Engineer: The site on Prp, the ribosomal-processing cysteine protease from Allobaculum, mixes nonpolar side chains with both acidic and basic ones. How does a nanobody cover the greasy parts without putting a charge in the wrong place?

The target sequence is: MITVKTDLRSYISIKGHAGYAPAGQDIVCAAVSTLYETLKRALPKCVVKAITENEKASVIKITPDPIIRWREEEEARDYLNFFLSGIQGIERTYPQYVQLKIGRA

The starting nanobody is: ELQLVESGGGLVQAGGSLTVSCAASGFTVSKSEVGWSRQAPGKERELVAYILSERLPLYEDTVKGRFTISRDNAKNTLYLQMNSLKPEDTAMYYCARLATSPSGPDYWGQGTQVTVSG

Computed backbone of the complex, before any changes:
């Protein structure tokens, strides 16, 4: 199961694997990974505090910085919402393999 | 001038249902990221349910499937329908509008108490 978690503001974490099919054939893992990699490419670098990736988890931390332009922050929020909408769609189709949660890190 | 006024809290038996409301003024609910948090005695405030966009309602894991967040754009009002209530749901429920800027504050109502007796 893949668990995607966010506090709606400062972080997104993705943990686990779907287990839908073997590596290279797992369309659920592929869908989640595509959304995640697209989010990384879309996020303005100035709003990304840290990215931590290892075999167990991928975590993006977003920091409110008063020097950051308001427009870049609005874009980041829109991209985050777009990402979360995609994950929710996968969760609805594959509820045994993907779970979307809100809460503190 | 931004105001959030919660109402509809009360005492309910375990397994029962309750709807709390949040009347908003000074901003447009349908154009905002809004939702509900709660704080139980001796605990930190926690996210319960939030609407980030028209089609993106999100729920904390323990309320998912039991609670439904919704809004009435004509009344500029946010709702939380709570079904299958448990004693663990006992808390002060706060309506919130999430900040639109990184250094800006979230806005909170004064809360409405929900008490679930077992």

Analyst: We can judge that by comparing each variant with the baseline, the best design so far. All structures and binding effects here are computed predictions rather than measurements. Numbering runs sequentially along each chain and follows no antibody scheme.

Engineer: In the binder's CDR2, L52 rests against the target's L8 and N81. What does L52I do?

Analyst: It is predicted to be harmless, with no gain, so the baseline keeps leucine. Isoleucine touches the same residues, probably because it is just as large and similarly nonpolar.

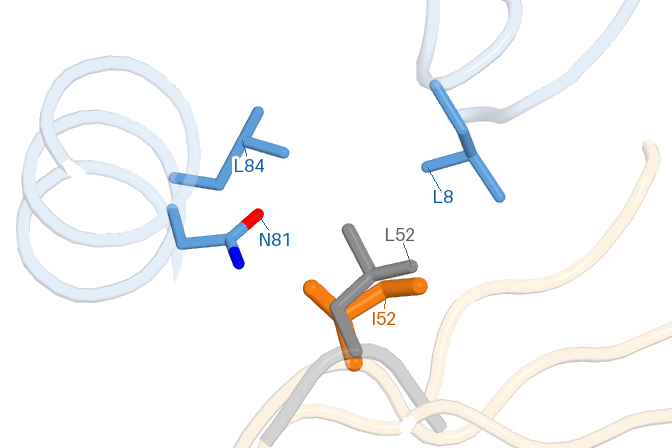
L52I, with the old side chain in gray, the new one in orange, and target residues L8, N81 and L84 in blue. These views use one predicted model apiece and draw its polar contacts as dashes; the discussion ignores those that don't recur across predictions.

Engineer: S101 in CDR3 only grazes the target's W70 and E73. How does S101T fare?

Analyst: It is expected to make little difference and is not kept. Threonine packs against target E73 and hydrogen-bonds to it, while binder P102 gains contact with target R9 and I62 but leaves W70. These shifts may simply offset each other.

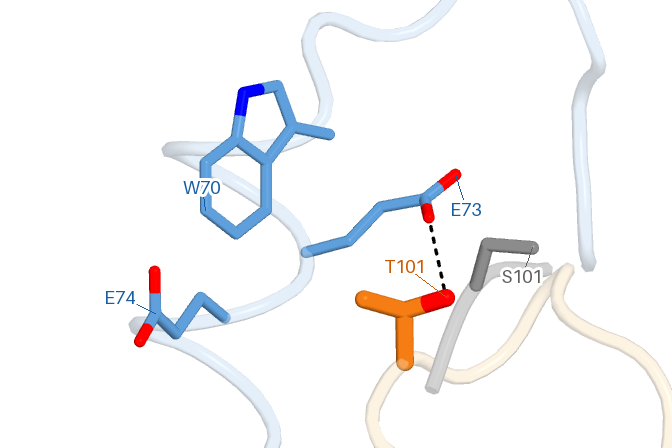
S101T beside target residues W70, E73 and E74.

Engineer: D106, also in CDR3, forms a salt bridge with target R9. What about D106R?

Analyst: That change is predicted to be harmful, so D106 stays. The new arginine lies against R9, and repulsion between their positive charges is the likely cost.

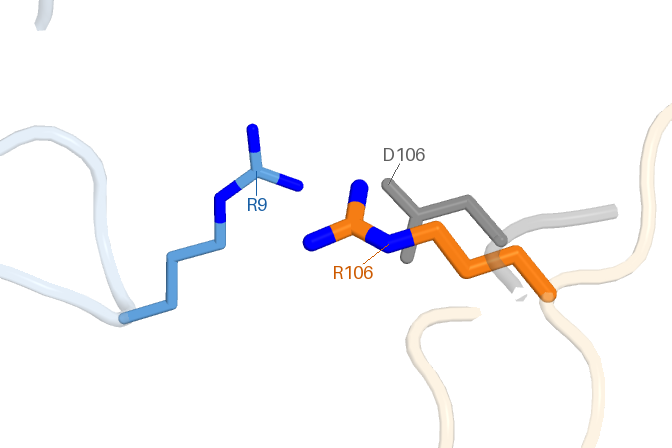
D106R beside target residue R9.

Engineer: Back at binder L52, which touches target L8 and N81, what happens with L52D?

Analyst: It is expected to hurt and is dropped. The variant has no reliable predicted pose, so its contacts are unknown. Plausibly, aspartate is costly to strip of water and offers little to the target's nonpolar L8.

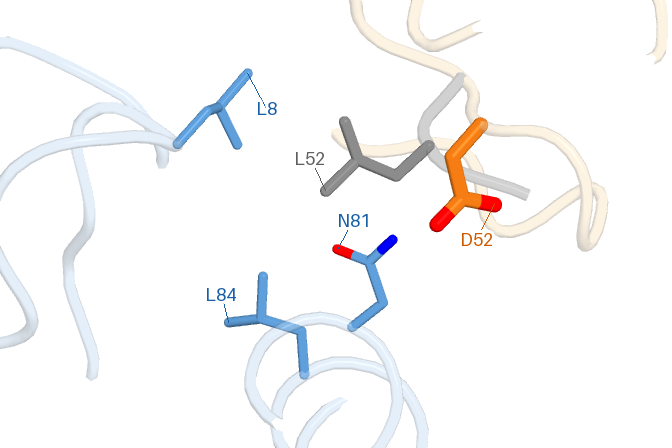
L52D, laid onto the earlier design's pose, with target residues L8, N81 and L84.

Engineer: Nearby in CDR2, Y50 also leans on target L8. And Y50I?

Analyst: This one is predicted to be harmful, and tyrosine remains. The binding pose is too uncertain to interpret, though the smaller, branched isoleucine may lack the ring's reach and broad packing face.

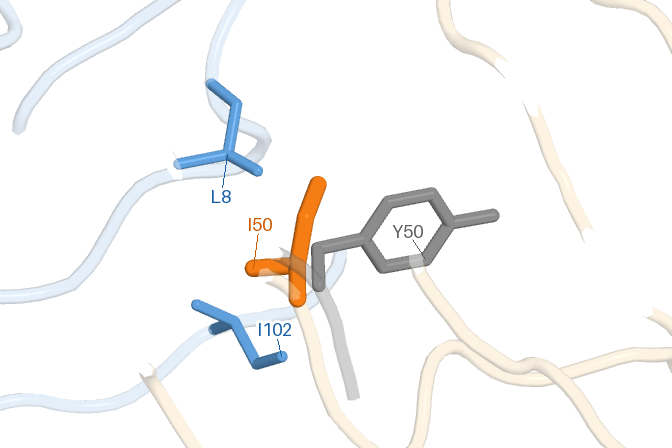
Y50I with target residues L8 and I102.

Engineer: A99 in CDR3 makes only slight contact with target R77. What comes of A99P?

Analyst: The predicted effect is neutral, leaving the baseline as it is. Proline brushes target R9 and R77. Elsewhere in the loop, S101 gains a hydrogen bond to target E73 and G104 a backbone one to target R9, while P102 loses target W70. The loop seems to rearrange without net benefit.

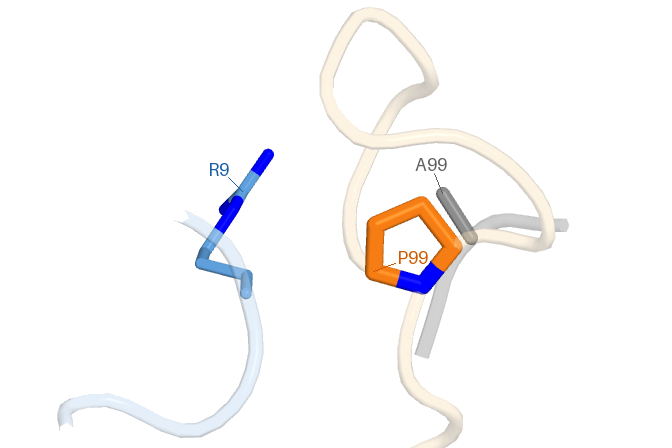
A99P near target residue R9.

Engineer: L52K/S103D changes the leucine against target L8 and N81, along with a CDR3 serine that has no consistent partner. What is the result?

Analyst: Together they are expected to hurt badly, and neither is kept. No dependable pose emerges. A charge at binder position 52 is a reasonable suspect, given L52D, but the blame cannot be divided between the changes.

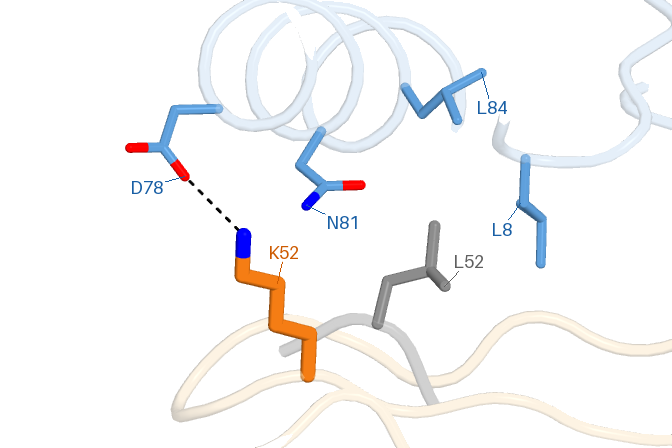
L52K with target residues L8, D78, N81 and L84.

Engineer: T100 in CDR3 hardly reaches target R77. What does T100R bring?

Analyst: It is predicted to be helpful and enters the baseline. Arginine packs along target E74 and R77 and forms a salt bridge with D78. Its length probably lets it carry a positive charge to acidic groups on this helix that threonine cannot reach.

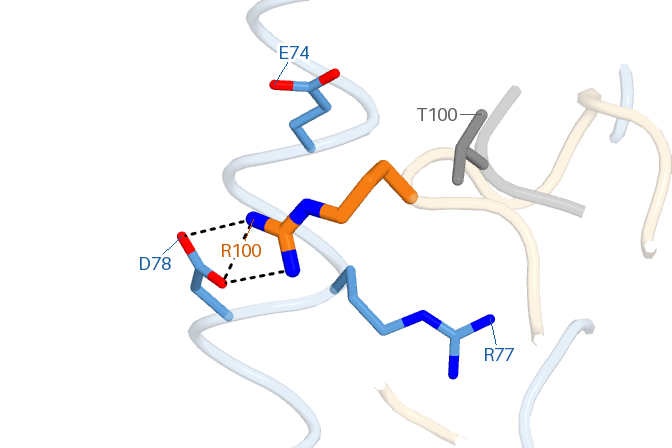
T100R beside target residues E74, R77 and D78.

Engineer: In that baseline, binder P102 sits against target I62 and E73, with a backbone hydrogen bond to R9. How about P102L?

Analyst: The change is expected to help, so it joins T100R. Leucine packs against target I62 and R77, and binder S101 gains a backbone hydrogen bond to R77. Binder A99 loses its own bond to R77, L47 leaves target L8, and D106 loses its salt bridge to target R9. The larger nonpolar side chain may fill the space beside the helix well enough to outweigh those losses.

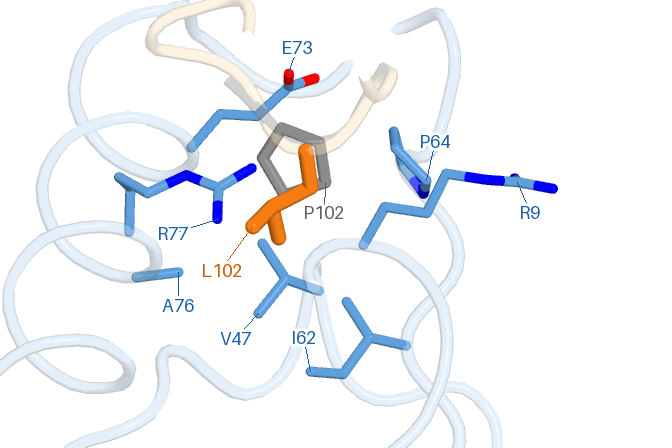
P102L among target residues R9, V47, I62, P64, E73, A76 and R77.

Engineer: E33 in CDR1 packs and forms a salt bridge with target R77, and hydrogen-bonds to N81. Binder S101 touches target E73 and has that backbone bond to R77. What does E33M/S101R do?

Analyst: The pair is predicted to be helpful, and both changes go into the baseline. M33 keeps only the packing against R77. R101 lies against target W70 and E73, forming a salt bridge with the latter. Binder S103 also gains hydrogen bonding to E73, and A99 recovers its backbone bond to R77. This variant alone cannot tell us which change matters.

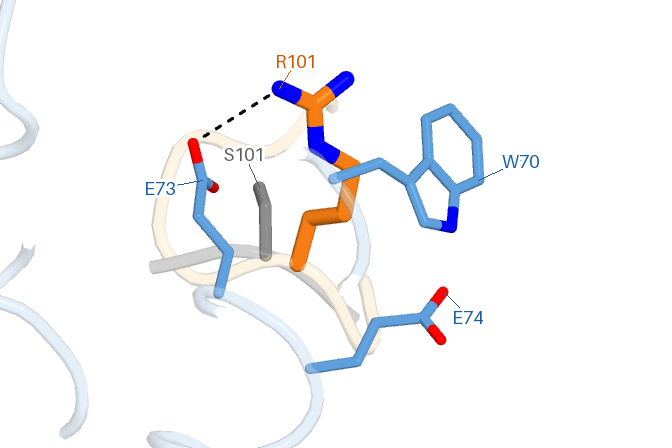
S101R beside target residues W70, E73 and E74.

Engineer: Then what about R101S, which keeps M33 but removes the arginine contacting target W70 and E73?

Analyst: Reverting is predicted to be harmless, though no better, so R101 stays. Serine touches E73 and regains its backbone bond to target R77, while the bonds just gained by A99 and S103 disappear. That points to E33M as the main source of the earlier gain. The contacts don't explain why, but perhaps burying glutamate costs more than its polar bonds repay.

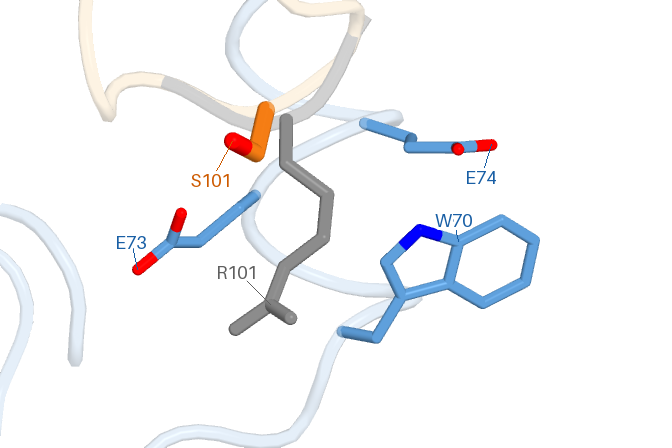
R101S with target residues W70, E73 and E74.

Engineer: R55 in CDR2 has a backbone hydrogen bond to target R92. What if R55E reverses its charge?

Analyst: That is expected neither to help nor to hurt, and the baseline retains arginine. Glutamate makes the same backbone bond, which suggests that the side chain matters little here.

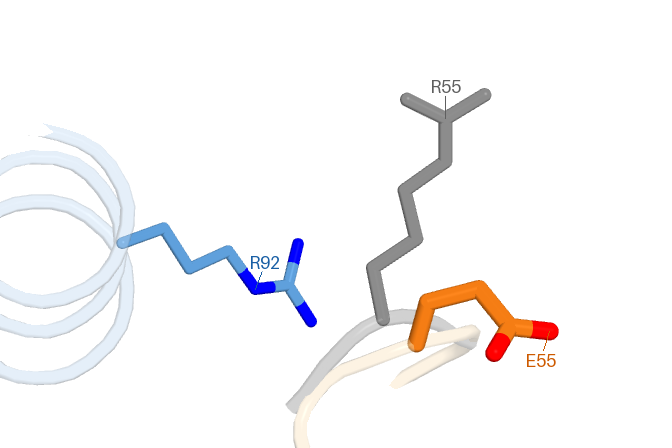
R55E near target residue R92.

Engineer: R101G removes the whole binder side chain that packs against target W70 and pairs with E73. How does it compare?

Analyst: It is predicted to be harmless but is not adopted. Glycine makes a backbone hydrogen bond to target R77. Binder A99 and S103 lose their backbone bonds, and R100 loses its salt bridge to target D78. With serine and glycine both tolerated, the side chain at binder position 101 appears dispensable.

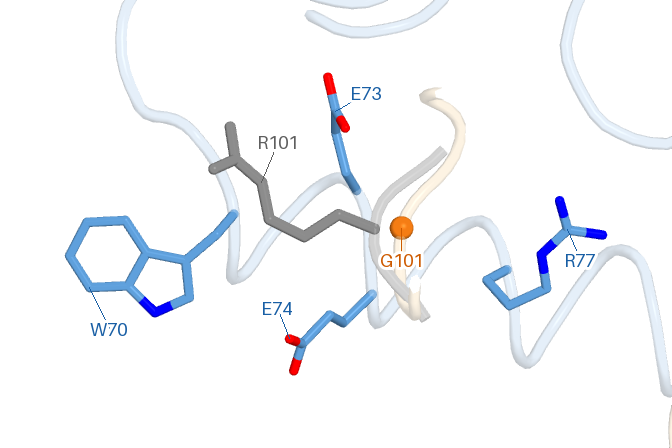
R101G with target residues W70, E73, E74 and R77.

Engineer: L98 in CDR3 is in contact with target L8. What is the outlook for L98T?

Analyst: It is expected to hurt, so leucine stays. Threonine leaves L8 and only skims target R77. Binder Y59 also loses its backbone pairing with target I102. New contacts from binder L47 to target L8 and from G104 to target R9 apparently fail to compensate, so a short polar residue seems a poor cover for this nonpolar spot.

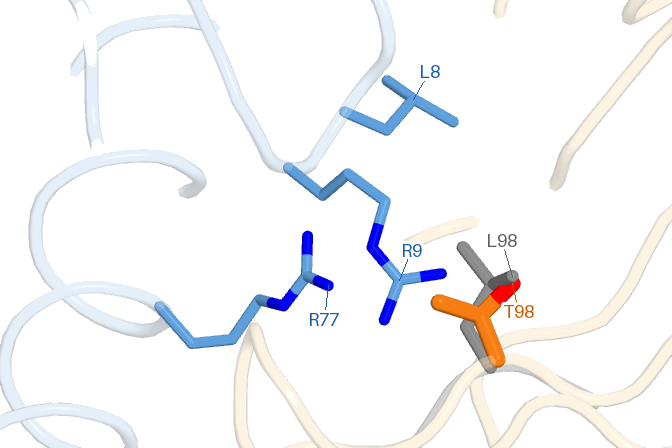
L98T with target residues L8, R9 and R77.

Engineer: In the current baseline, binder D106 again has its salt bridge to target R9. What does D106T do?

Analyst: The swap is predicted to be harmless, without an advantage, and D106 is retained. Threonine scarcely meets R9, but binder G104 gains a backbone hydrogen bond to it, R100 gains one to target R77, and R101 reaches target E74. The salt bridge looks replaceable, which supports repulsion as the trouble with D106R.

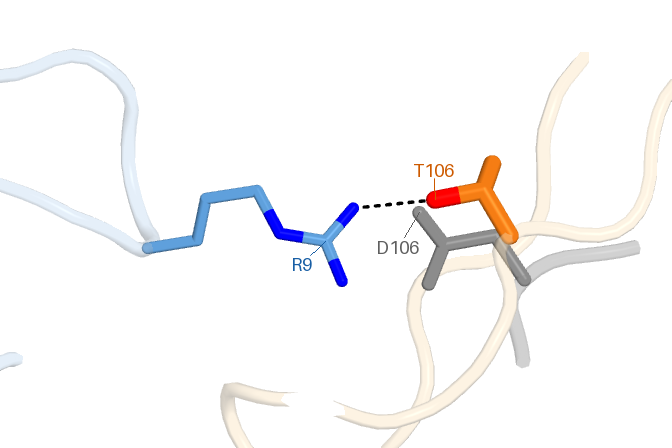
D106T beside target residue R9.

Engineer: What about L52W, at the binder leucine lying against target L8 and N81?

Analyst: Tryptophan is predicted to be harmful there and is not carried forward. It touches N81 but no longer L8, and binder L56 loses contact with target S85. The ring is probably too bulky for a space that suits leucine or isoleucine.

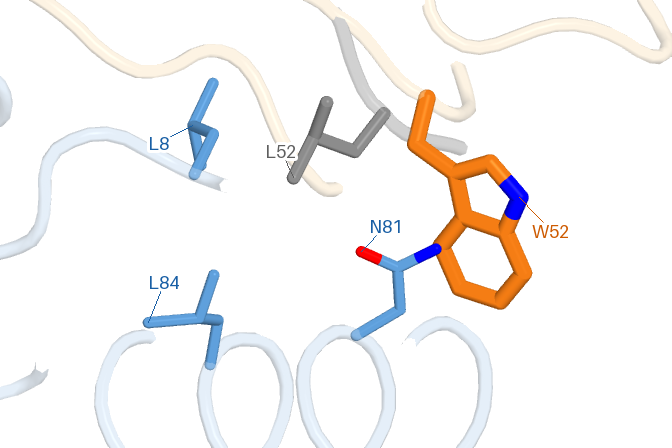
L52W with target residues L8, N81 and L84.

Engineer: Which design comes out best overall?

Analyst: The one carrying E33M/T100R/S101R/P102L. It is predicted to bind far better than the start, and its interface is modelled with confidence.

Its sequence is: ELQLVESGGGLVQAGGSLTVSCAASGFTVSKSMVGWSRQAPGKERELVAYILSERLPLYEDTVKGRFTISRDNAKNTLYLQMNSLKPEDTAMYYCARLARRLSGPDYWGQGTQVTVSG

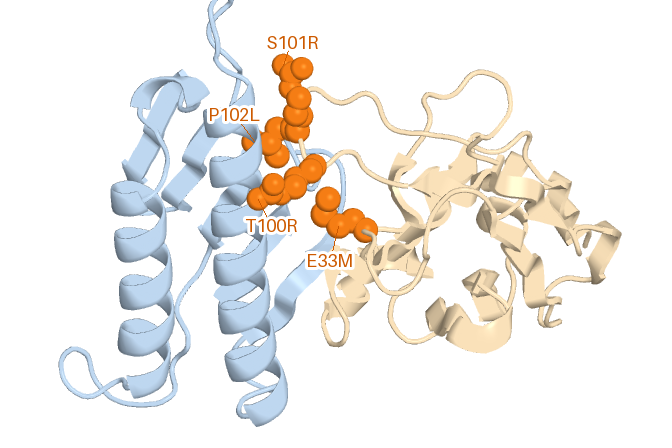
The whole final complex, with the target in pale blue, the binder in pale orange, and side chains that differ from the start as orange spheres.

Engineer: So what does this target want from a binder?

Analyst: The predictions favor nonpolar cover for target L8, supplied by tyrosine at binder position 50, leucine or isoleucine at 52, and leucine at 98. Around the helix bearing target R77, they favor a long positive side chain at binder position 100, facing target E74 and D78, together with leucine at 102 and probably methionine at 33.

Binder L47, L56 and L58 add packing, Y59 pairs with a target strand, and E44, D61 and K64 form salt bridges with target R104, K101 and E91, respectively, although no variant tests those positions. Binder positions 55 and 101 look tolerant, and 106 accepts aspartate or threonine.

The predictions argue against a charge or a bulky ring at binder position 52, shrinking Y50 to isoleucine, a small polar residue at 98, and a positive charge at 106 facing target R9.